The target is a histidine triad nucleotide-binding protein from the Terrabacteria group.

Target sequence: MIARAADAQSAPTHLHRASAPQDRTDGGRVTSTDDVATSGCLFCQIVTGEIPADKVAENDDALAFRDLNPQAPTHVLIIPKVHSPTLPELAAEQPAAAVAVLLMAREVAESEGIVDGYRIAFNNGAGAQQTVFHAHAHVLGGREFTWPPG

Starting binder sequence: QVSNYERNSIFVSLMEALYAAYKAGSEAGLEGVFRAYEEVAPTLTERMQEFFEKTFEMWYRKVRQ

Folding the sequences together gives this model.
């Protein structure tokens, strides 16, 4: 499509400075490996507020906002505020953050009036059509769903 | 006509390019990404279009300060 054909497109959004994660931790064992991933991550920029989003809920651990291409009358994305590429990786590395995403899904279902029927889904990897590699869950509701899920 | 996956991928690529131009402080880069956006805007949802344009305006003003 034309966006991919724009003259500026050789590399999407890699920041060339693999610098400056905060080295102020007292352990002296800070790695800088994730600087490029988080500084180029659109969902991290929504967390910081550099990119505004249509927020539905927010607490210290997670943020919920509306999907710009909704596939149901309610389609809300829930992201951890910490960066991890996928929800399973988040659960392995920071299980409390993964639980916070699920708890916020319940909060969103209540505020959206869909407690009697909603789906929580997440895509893991490009083979499941994940497009942003910051862990996120989809909360879908407000219509009938079918089986199988996909 | 594009699939939802293709639409989402196009939108993400545009936002990544826009952010990179913003971080570089490049007025010309931001303007170039906006021109690329204009060519594909009809394939995006109205919400995606509004989101891109508001973000562009915000970042364009910051770069020009």

All structures and effects described here come from a structure prediction model, and real binding may differ.

Round 1 made the substitution E16Q in the binder's first helix, where Glu16 rested against the target's Leu42. The change was predicted to be advantageous, and it became the reference. Gln16 kept the same contact in a shifted pose. A neutral amide may sit more comfortably than a charge beside leucine, though the contacts alone did not explain the gain.

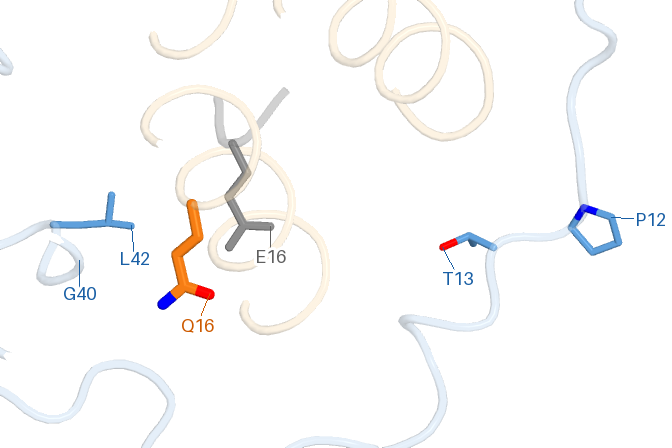
E16Q near the target's Gly40 and Leu42, with the old side chain in gray, the new one in orange and target residues in blue. Throughout, dashed lines are the polar contacts of just the one model drawn; the discussion ignores those that don't recur across predictions.

Round 2 tried Y5R/R7V in the same helix. Tyr5 lay against the target's Gln129 and Thr131, while Arg7 only grazed its Asn69. Together, the two were predicted to be severely damaging. Val7 still grazed Asn69, but Arg5 reached only Gln129. Losing the ring that spanned two target residues was a plausible cause, although neither substitution was tested alone.

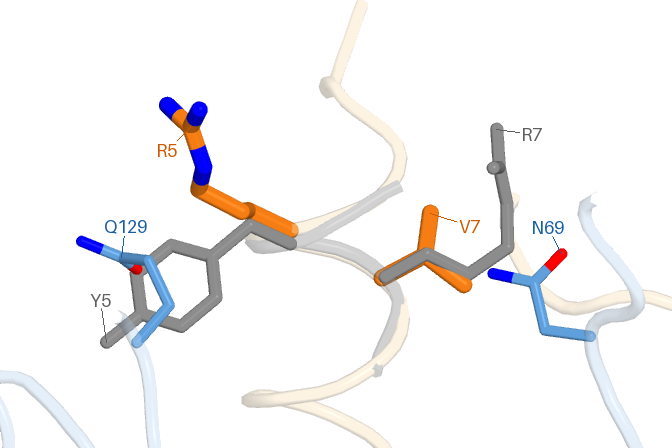
Y5R/R7V with the target's Asn69 and Gln129.

Round 3 combined S9N/V12R/V40I. Ser9 brushed the target's Thr131, Val12 sat against its Val132, and Val40, in the second helix, had no stable contact. The set was predicted to be damaging. Asn9 and the binder's Asn8 settled against Thr131, and Ile40 stayed out of contact. Arg12 touched Leu42 and Val132 and hydrogen-bonded to the Thr131 backbone, but it also came close to the target's Arg4. Repulsion between those positive charges may have outweighed the added contacts.

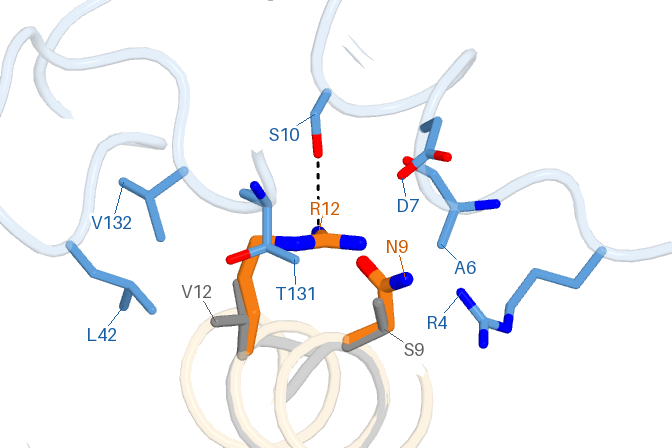
V12R and S9N near the target's Arg4, Leu42, Thr131 and Val132.

In round 4, F51H/T55V altered the third helix. Phe51 covered the target's Ile51, Pro52 and Leu68, whereas Thr55 made no lasting contact. This pair was predicted to be advantageous and was carried forward. His51 held on to Leu68, and both Val55 and the binder's Lys54 met Pro52. The binder's Tyr19 also gained a hydrogen bond to the backbone of the target's Ser39. Swapping threonine's hydroxyl for a methyl probably suited the nonpolar proline ring, but the credit could not be divided between the substitutions.

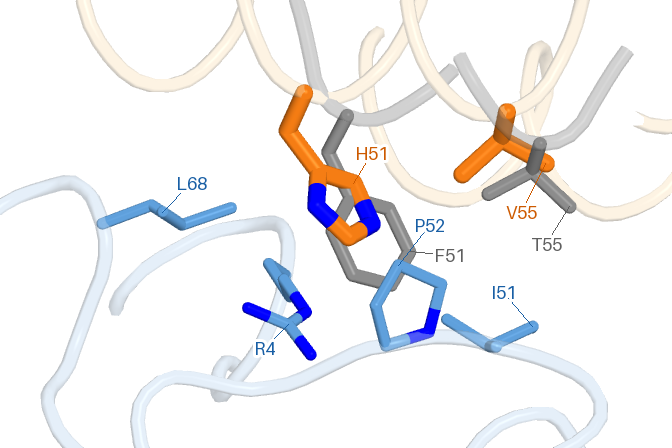
F51H/T55V beside the target's Ile51, Pro52 and Leu68.

Round 5 introduced H51V/M58I, replacing the histidine next to the target's Leu68 and a methionine that skimmed its Glu50 and Pro52. The result was predicted to be highly damaging. The binder took up a different pose, in which neither new residue held a contact. Both are branched close to the backbone and may have lacked the reach of the side chains they replaced.

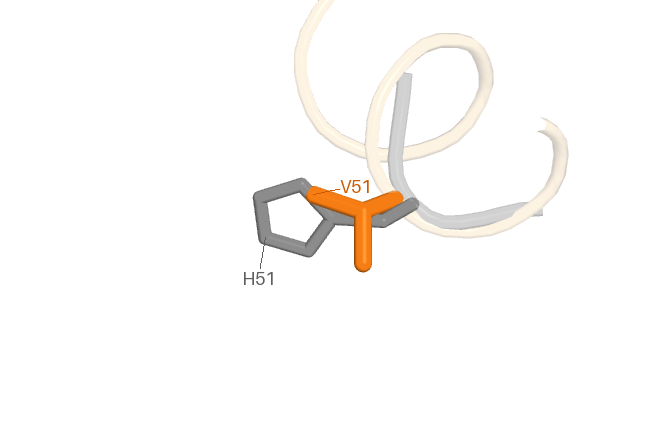
H51V, with no target residue near enough to be drawn.

Round 6 tested H51N/W59V, exchanging the rings that leaned on the target's Leu68 and Ile51, respectively. These changes were predicted to be very damaging. The model could not place the binder with confidence, so there were no reliable contacts to read. Shrinking both side chains may have taken too much surface from the third helix.

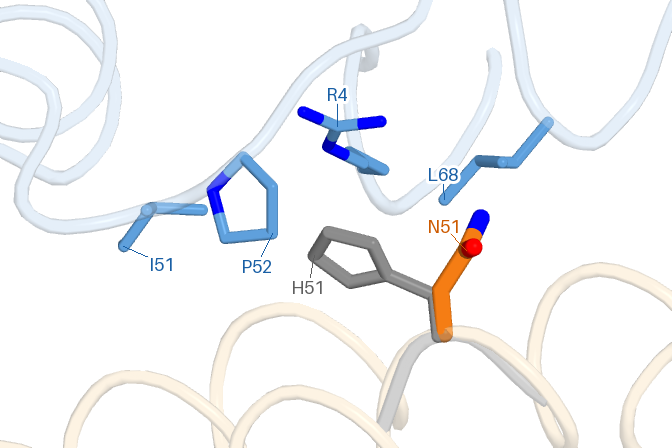
H51N with the target's Ile51, Pro52 and Leu68.

Y5W/V12T came in round 7. Tyr5 spanned the target's Gln129 and Thr131, and Val12 adjoined its Val132. The combination was predicted to be strongly damaging. Trp5 touched the target's Ile2 and Gln129 but not Thr131, while Thr12 made only glancing contact with Leu42, Thr131 and Val132. The larger ring may have fitted poorly, or the new hydroxyl may have been unwelcome on a hydrophobic patch.

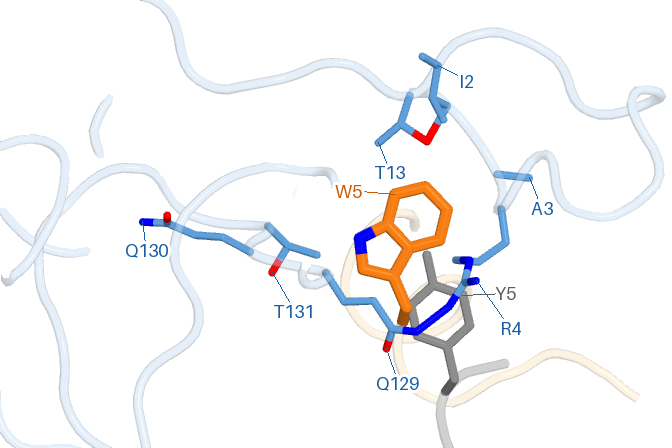
Y5W among the target's Ile2, Gln129 and Thr131.

Round 8 made F34Y, at a second-helix position with no consistent target contact. It was predicted to be tolerated, and the reference stayed as it was. Tyr34 also stood clear of the target, which probably explained the small effect. The pose shifted, and the binder's Tyr19 lost its hydrogen bond to the target's Gln45 at no evident cost.

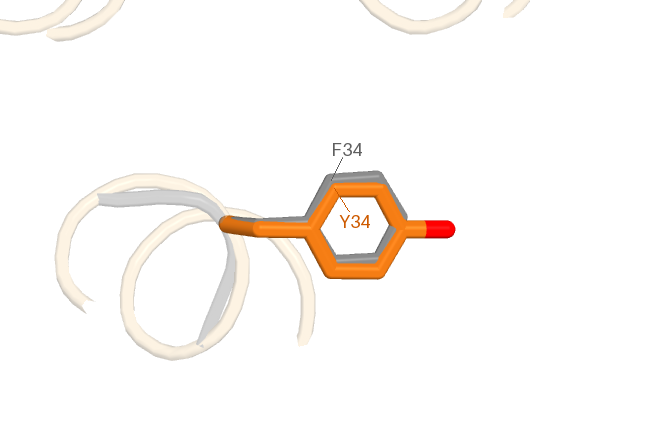
F34Y, shown without target residues because none lies close by.

Round 9 brought together V2I/A20K/W59F. Neither Val2 nor Ala20 engaged the target, while Trp59 rested on its Ile51. The trio was predicted to be advantageous and became the reference. Ile2 and Lys20 made no steady contacts, and Phe59 only brushed the target's Glu50 and Ile51. As the pose shifted, however, the binder's existing Lys23 formed a salt bridge with that Glu50, and Tyr19 lay against it too. This seemed to outweigh three lost binder-to-target contacts: Gln16 with Leu42, Tyr19 with the Ser39 backbone, and Lys54 with Pro52. Which substitution moved the pose was unclear.

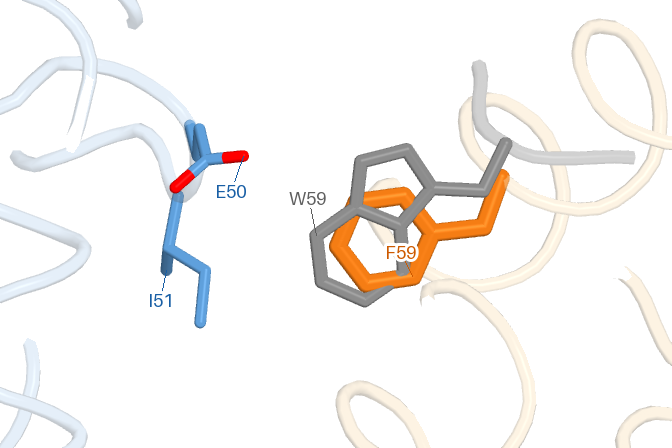
W59F next to the target's Glu50 and Ile51.

Round 10 swapped two arginines for lysines with R7K/R47K. Arg7 lightly touched the target's Asn69, and Arg47 lay along its Leu68. Both changes together were predicted to be tolerated, leaving the reference in place. The lysines reproduced those contacts, presumably because they offer the same charge on a similarly long, flexible chain.

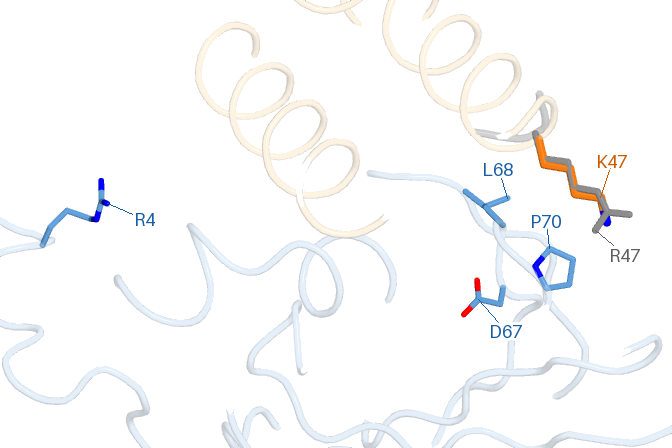
R47K near the target's Asp67, Leu68 and Pro70.

In round 11, F11I/Y22W changed a phenylalanine that pressed against the target's Leu68 and a tyrosine at the fringe of its Glu50. This variant was predicted to be damaging. Trp22 made fuller contact with Glu50, but Ile11 no longer reached the target, and the binder's Asn8 lost its hydrogen bond to the target's Asn69. The shorter side chain at position 11 may have loosened the hold on that loop.

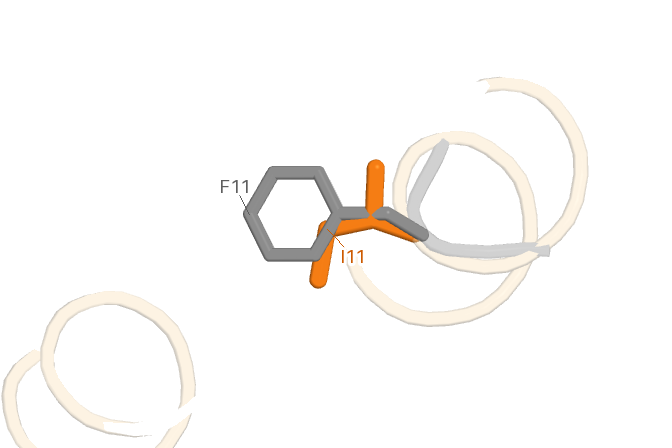
F11I, with no target residue within drawing range.

Round 12 tried Y5L/E50K. Tyr5 contacted the target's Gln129 and Thr131, while the binder's own Glu50, in the third helix, had no regular partner on the target. The pair was predicted to be damaging. Lys50 remained uninvolved, and Leu5 kept only Gln129. New contacts from the binder's Gln16 to Leu42, and from Lys54 and Met58 to Pro52, did not make up the difference. Again, the lost reach to Thr131 was a likely contributor.

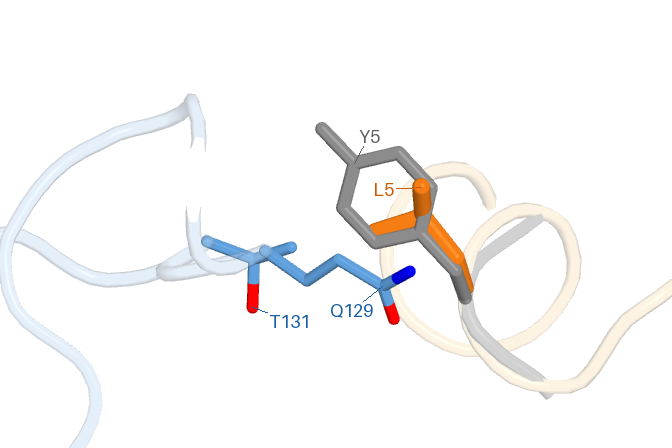
Y5L with the target's Gln129 and Thr131.

Round 13 applied V12L/Y19H/M48Y. Val12 touched the target's Val132, Tyr19 lay against its Gln45 and Glu50 and hydrogen-bonded to the latter, and Met48 sat on its Leu68 and Asn69. The three were predicted to be severely damaging. Leu12 traded Val132 for Leu42, His19 hydrogen-bonded to both Gln45 and Glu50, and Tyr48 added the target's Met1 to its neighbors. Elsewhere, though, the binder's Asn4 and Asn8 lost their hydrogen bonds to the target's Asn69, and Asn4 also let go of Gln71. The extra bulk at position 12 or 48 may have pushed this polar network apart.

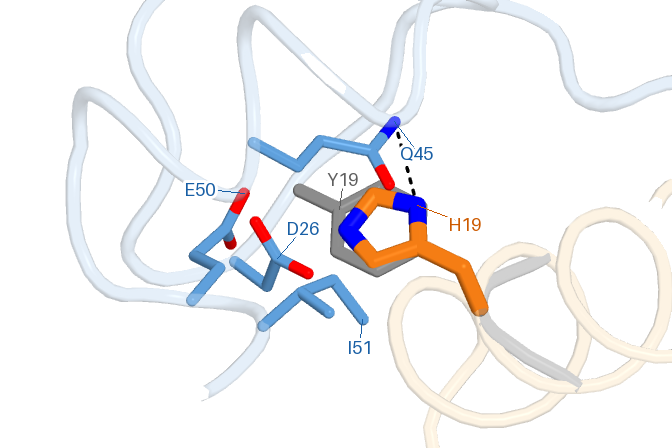
Y19H near the target's Gln45, Glu50 and Ile51.

N8Y/E50W followed in round 14. Asn8 touched the target's Met1 and hydrogen-bonded to its Asn69, while the binder's Glu50 had no stable contact. This was predicted to be highly damaging. No trustworthy pose emerged. A bulky tyrosine probably could not reproduce the short amide's hydrogen bond, though the tryptophan could also have contributed.

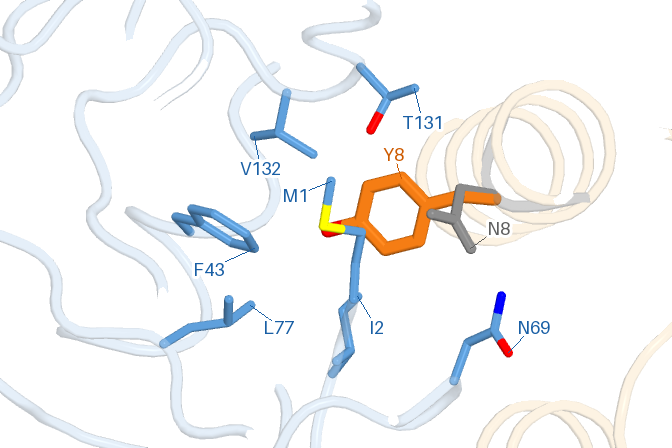
N8Y among the target's Met1, Asn69, Thr131 and Val132.

Round 15 tested Y5A/S9E/V12I along the first helix. Tyr5 covered the target's Gln129 and Thr131, Ser9 grazed Thr131, and Val12 met Val132. The set was predicted to be damaging. Glu9 leaned on Thr131, Ile12 reached both Leu42 and Val132, and the binder's Lys54 and Met58 picked up the target's Pro52. Ala5, however, retained only a faint contact with Gln129, so removal of the ring may have cost more than the rest supplied.

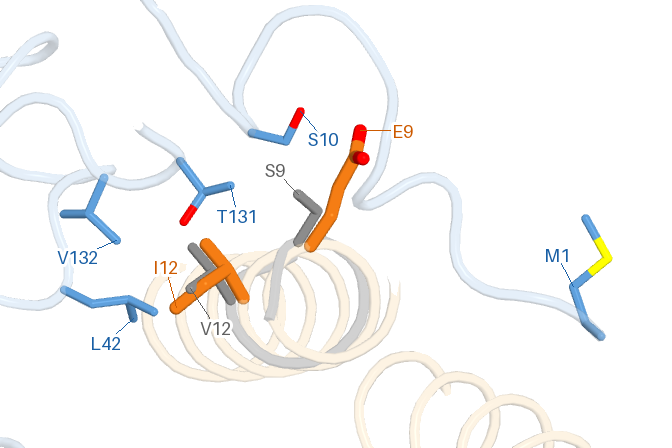
V12I and S9E beside the target's Leu42, Thr131 and Val132.

Round 16 made N4D/H51L/K54L. Asn4 hydrogen-bonded to the target's Asn69 and Gln71, His51 now rested against both Pro52 and Leu68, and Lys54 had no lasting contact. The combination was predicted to be very damaging. Asp4 and Leu51 kept their predecessors' partners and Leu54 brushed Pro52, so the local contacts did not account for the drop. The shifted pose may have, since the binder's Lys23 lost its salt bridge to the target's Glu50 and Met48 parted from Asn69.

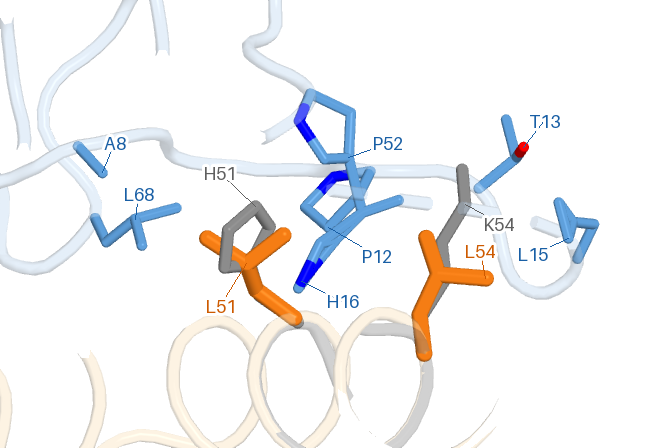
H51L and K54L with target residues including Pro52 and Leu68.

Round 17 took V12I on its own, replacing the valine beside the target's Val132. The substitution was predicted to be tolerated, and the reference was unchanged. Ile12 touched both Leu42 and Val132, and the binder's Gln16 regained Leu42, without a clear benefit. The patch apparently accepted either branched hydrophobic residue, which pointed to Y5A or S9E as the trouble in round 15.

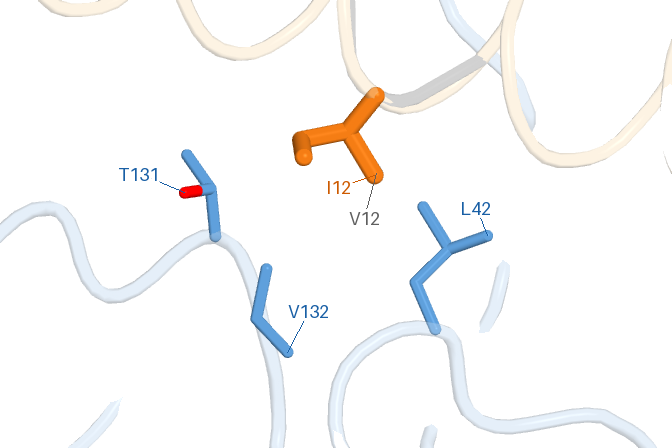
V12I with the target's Leu42, Thr131 and Val132.

Round 18 paired Q16V/T45F. Gln16 just skimmed the target's Gly40. Thr45, in the loop before the binder's third helix, hydrogen-bonded to the backbone of the target's Leu68 and touched Asn69. The pair was predicted to be strongly damaging. The model found no dependable placement for the binder. Phenylalanine lacks threonine's hydroxyl and needs much more room, making it the likelier cause, though Q16V could not be excluded.

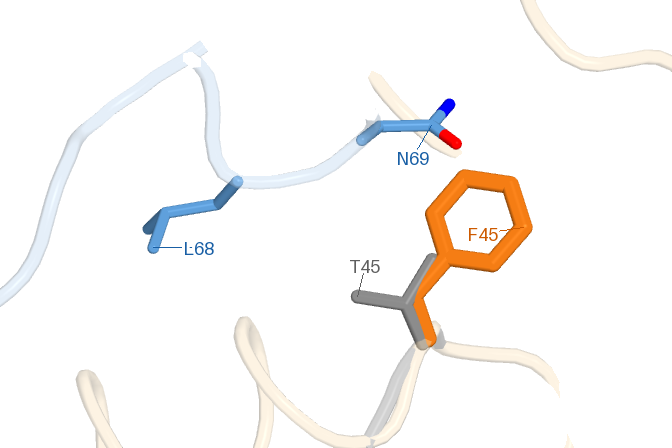
T45F beside the target's Leu68 and Asn69.

The best design overall was the reference from round 9, carrying V2I/E16Q/A20K/F51H/T55V/W59F. It was predicted to be far better than the starting binder, with a confidently modelled interface.

Final binder sequence: QISNYERNSIFVSLMQALYKAYKAGSEAGLEGVFRAYEEVAPTLTERMQEHFEKVFEMFYRKVRQ

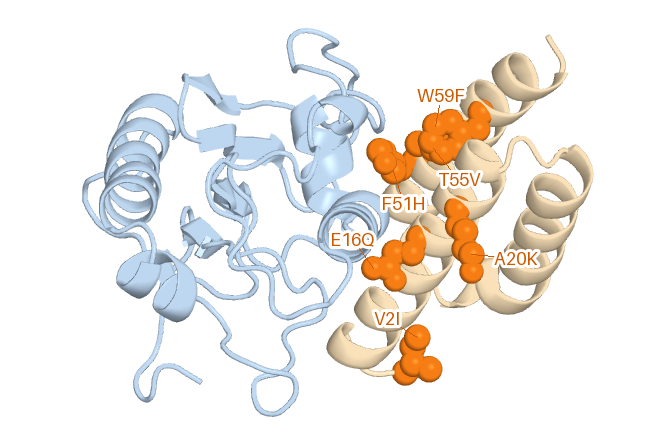
The final complex, with the target in pale blue, the binder in pale orange and the side chains that differ from the start as orange spheres.

The predictions favored a binder that held the target's Leu68 to Gln71 loop with both polar and nonpolar groups. Small hydrogen-bonding side chains, Asn4, Asn8 and Thr45, supplied the polar part, while Phe11, Met48, His51 and a long arginine or lysine at 47 surrounded Leu68. Along the first helix, the favored arrangement had Tyr5 across the target's Gln129 and Thr131, valine or isoleucine at 12 against Val132, Met15 against Leu42 and Ile51, and glutamine rather than glutamate at 16. The target's Glu50 took a hydrogen bond from Tyr19 and a positive charge from Lys23, and its Pro52 was met by His51 and the nonpolar Val55.

The changes to avoid were less certain, because every damaging variant carried several substitutions. The predictions disfavored designs that replaced Tyr5 or His51, shortened Phe11, put large rings at 8, 45 or 48, or placed a positive charge at 12 near the target's Arg4. Extra contacts generally did not help when they came at the expense of the hydrogen bonds to the target's Asn69 or the salt bridge to its Glu50.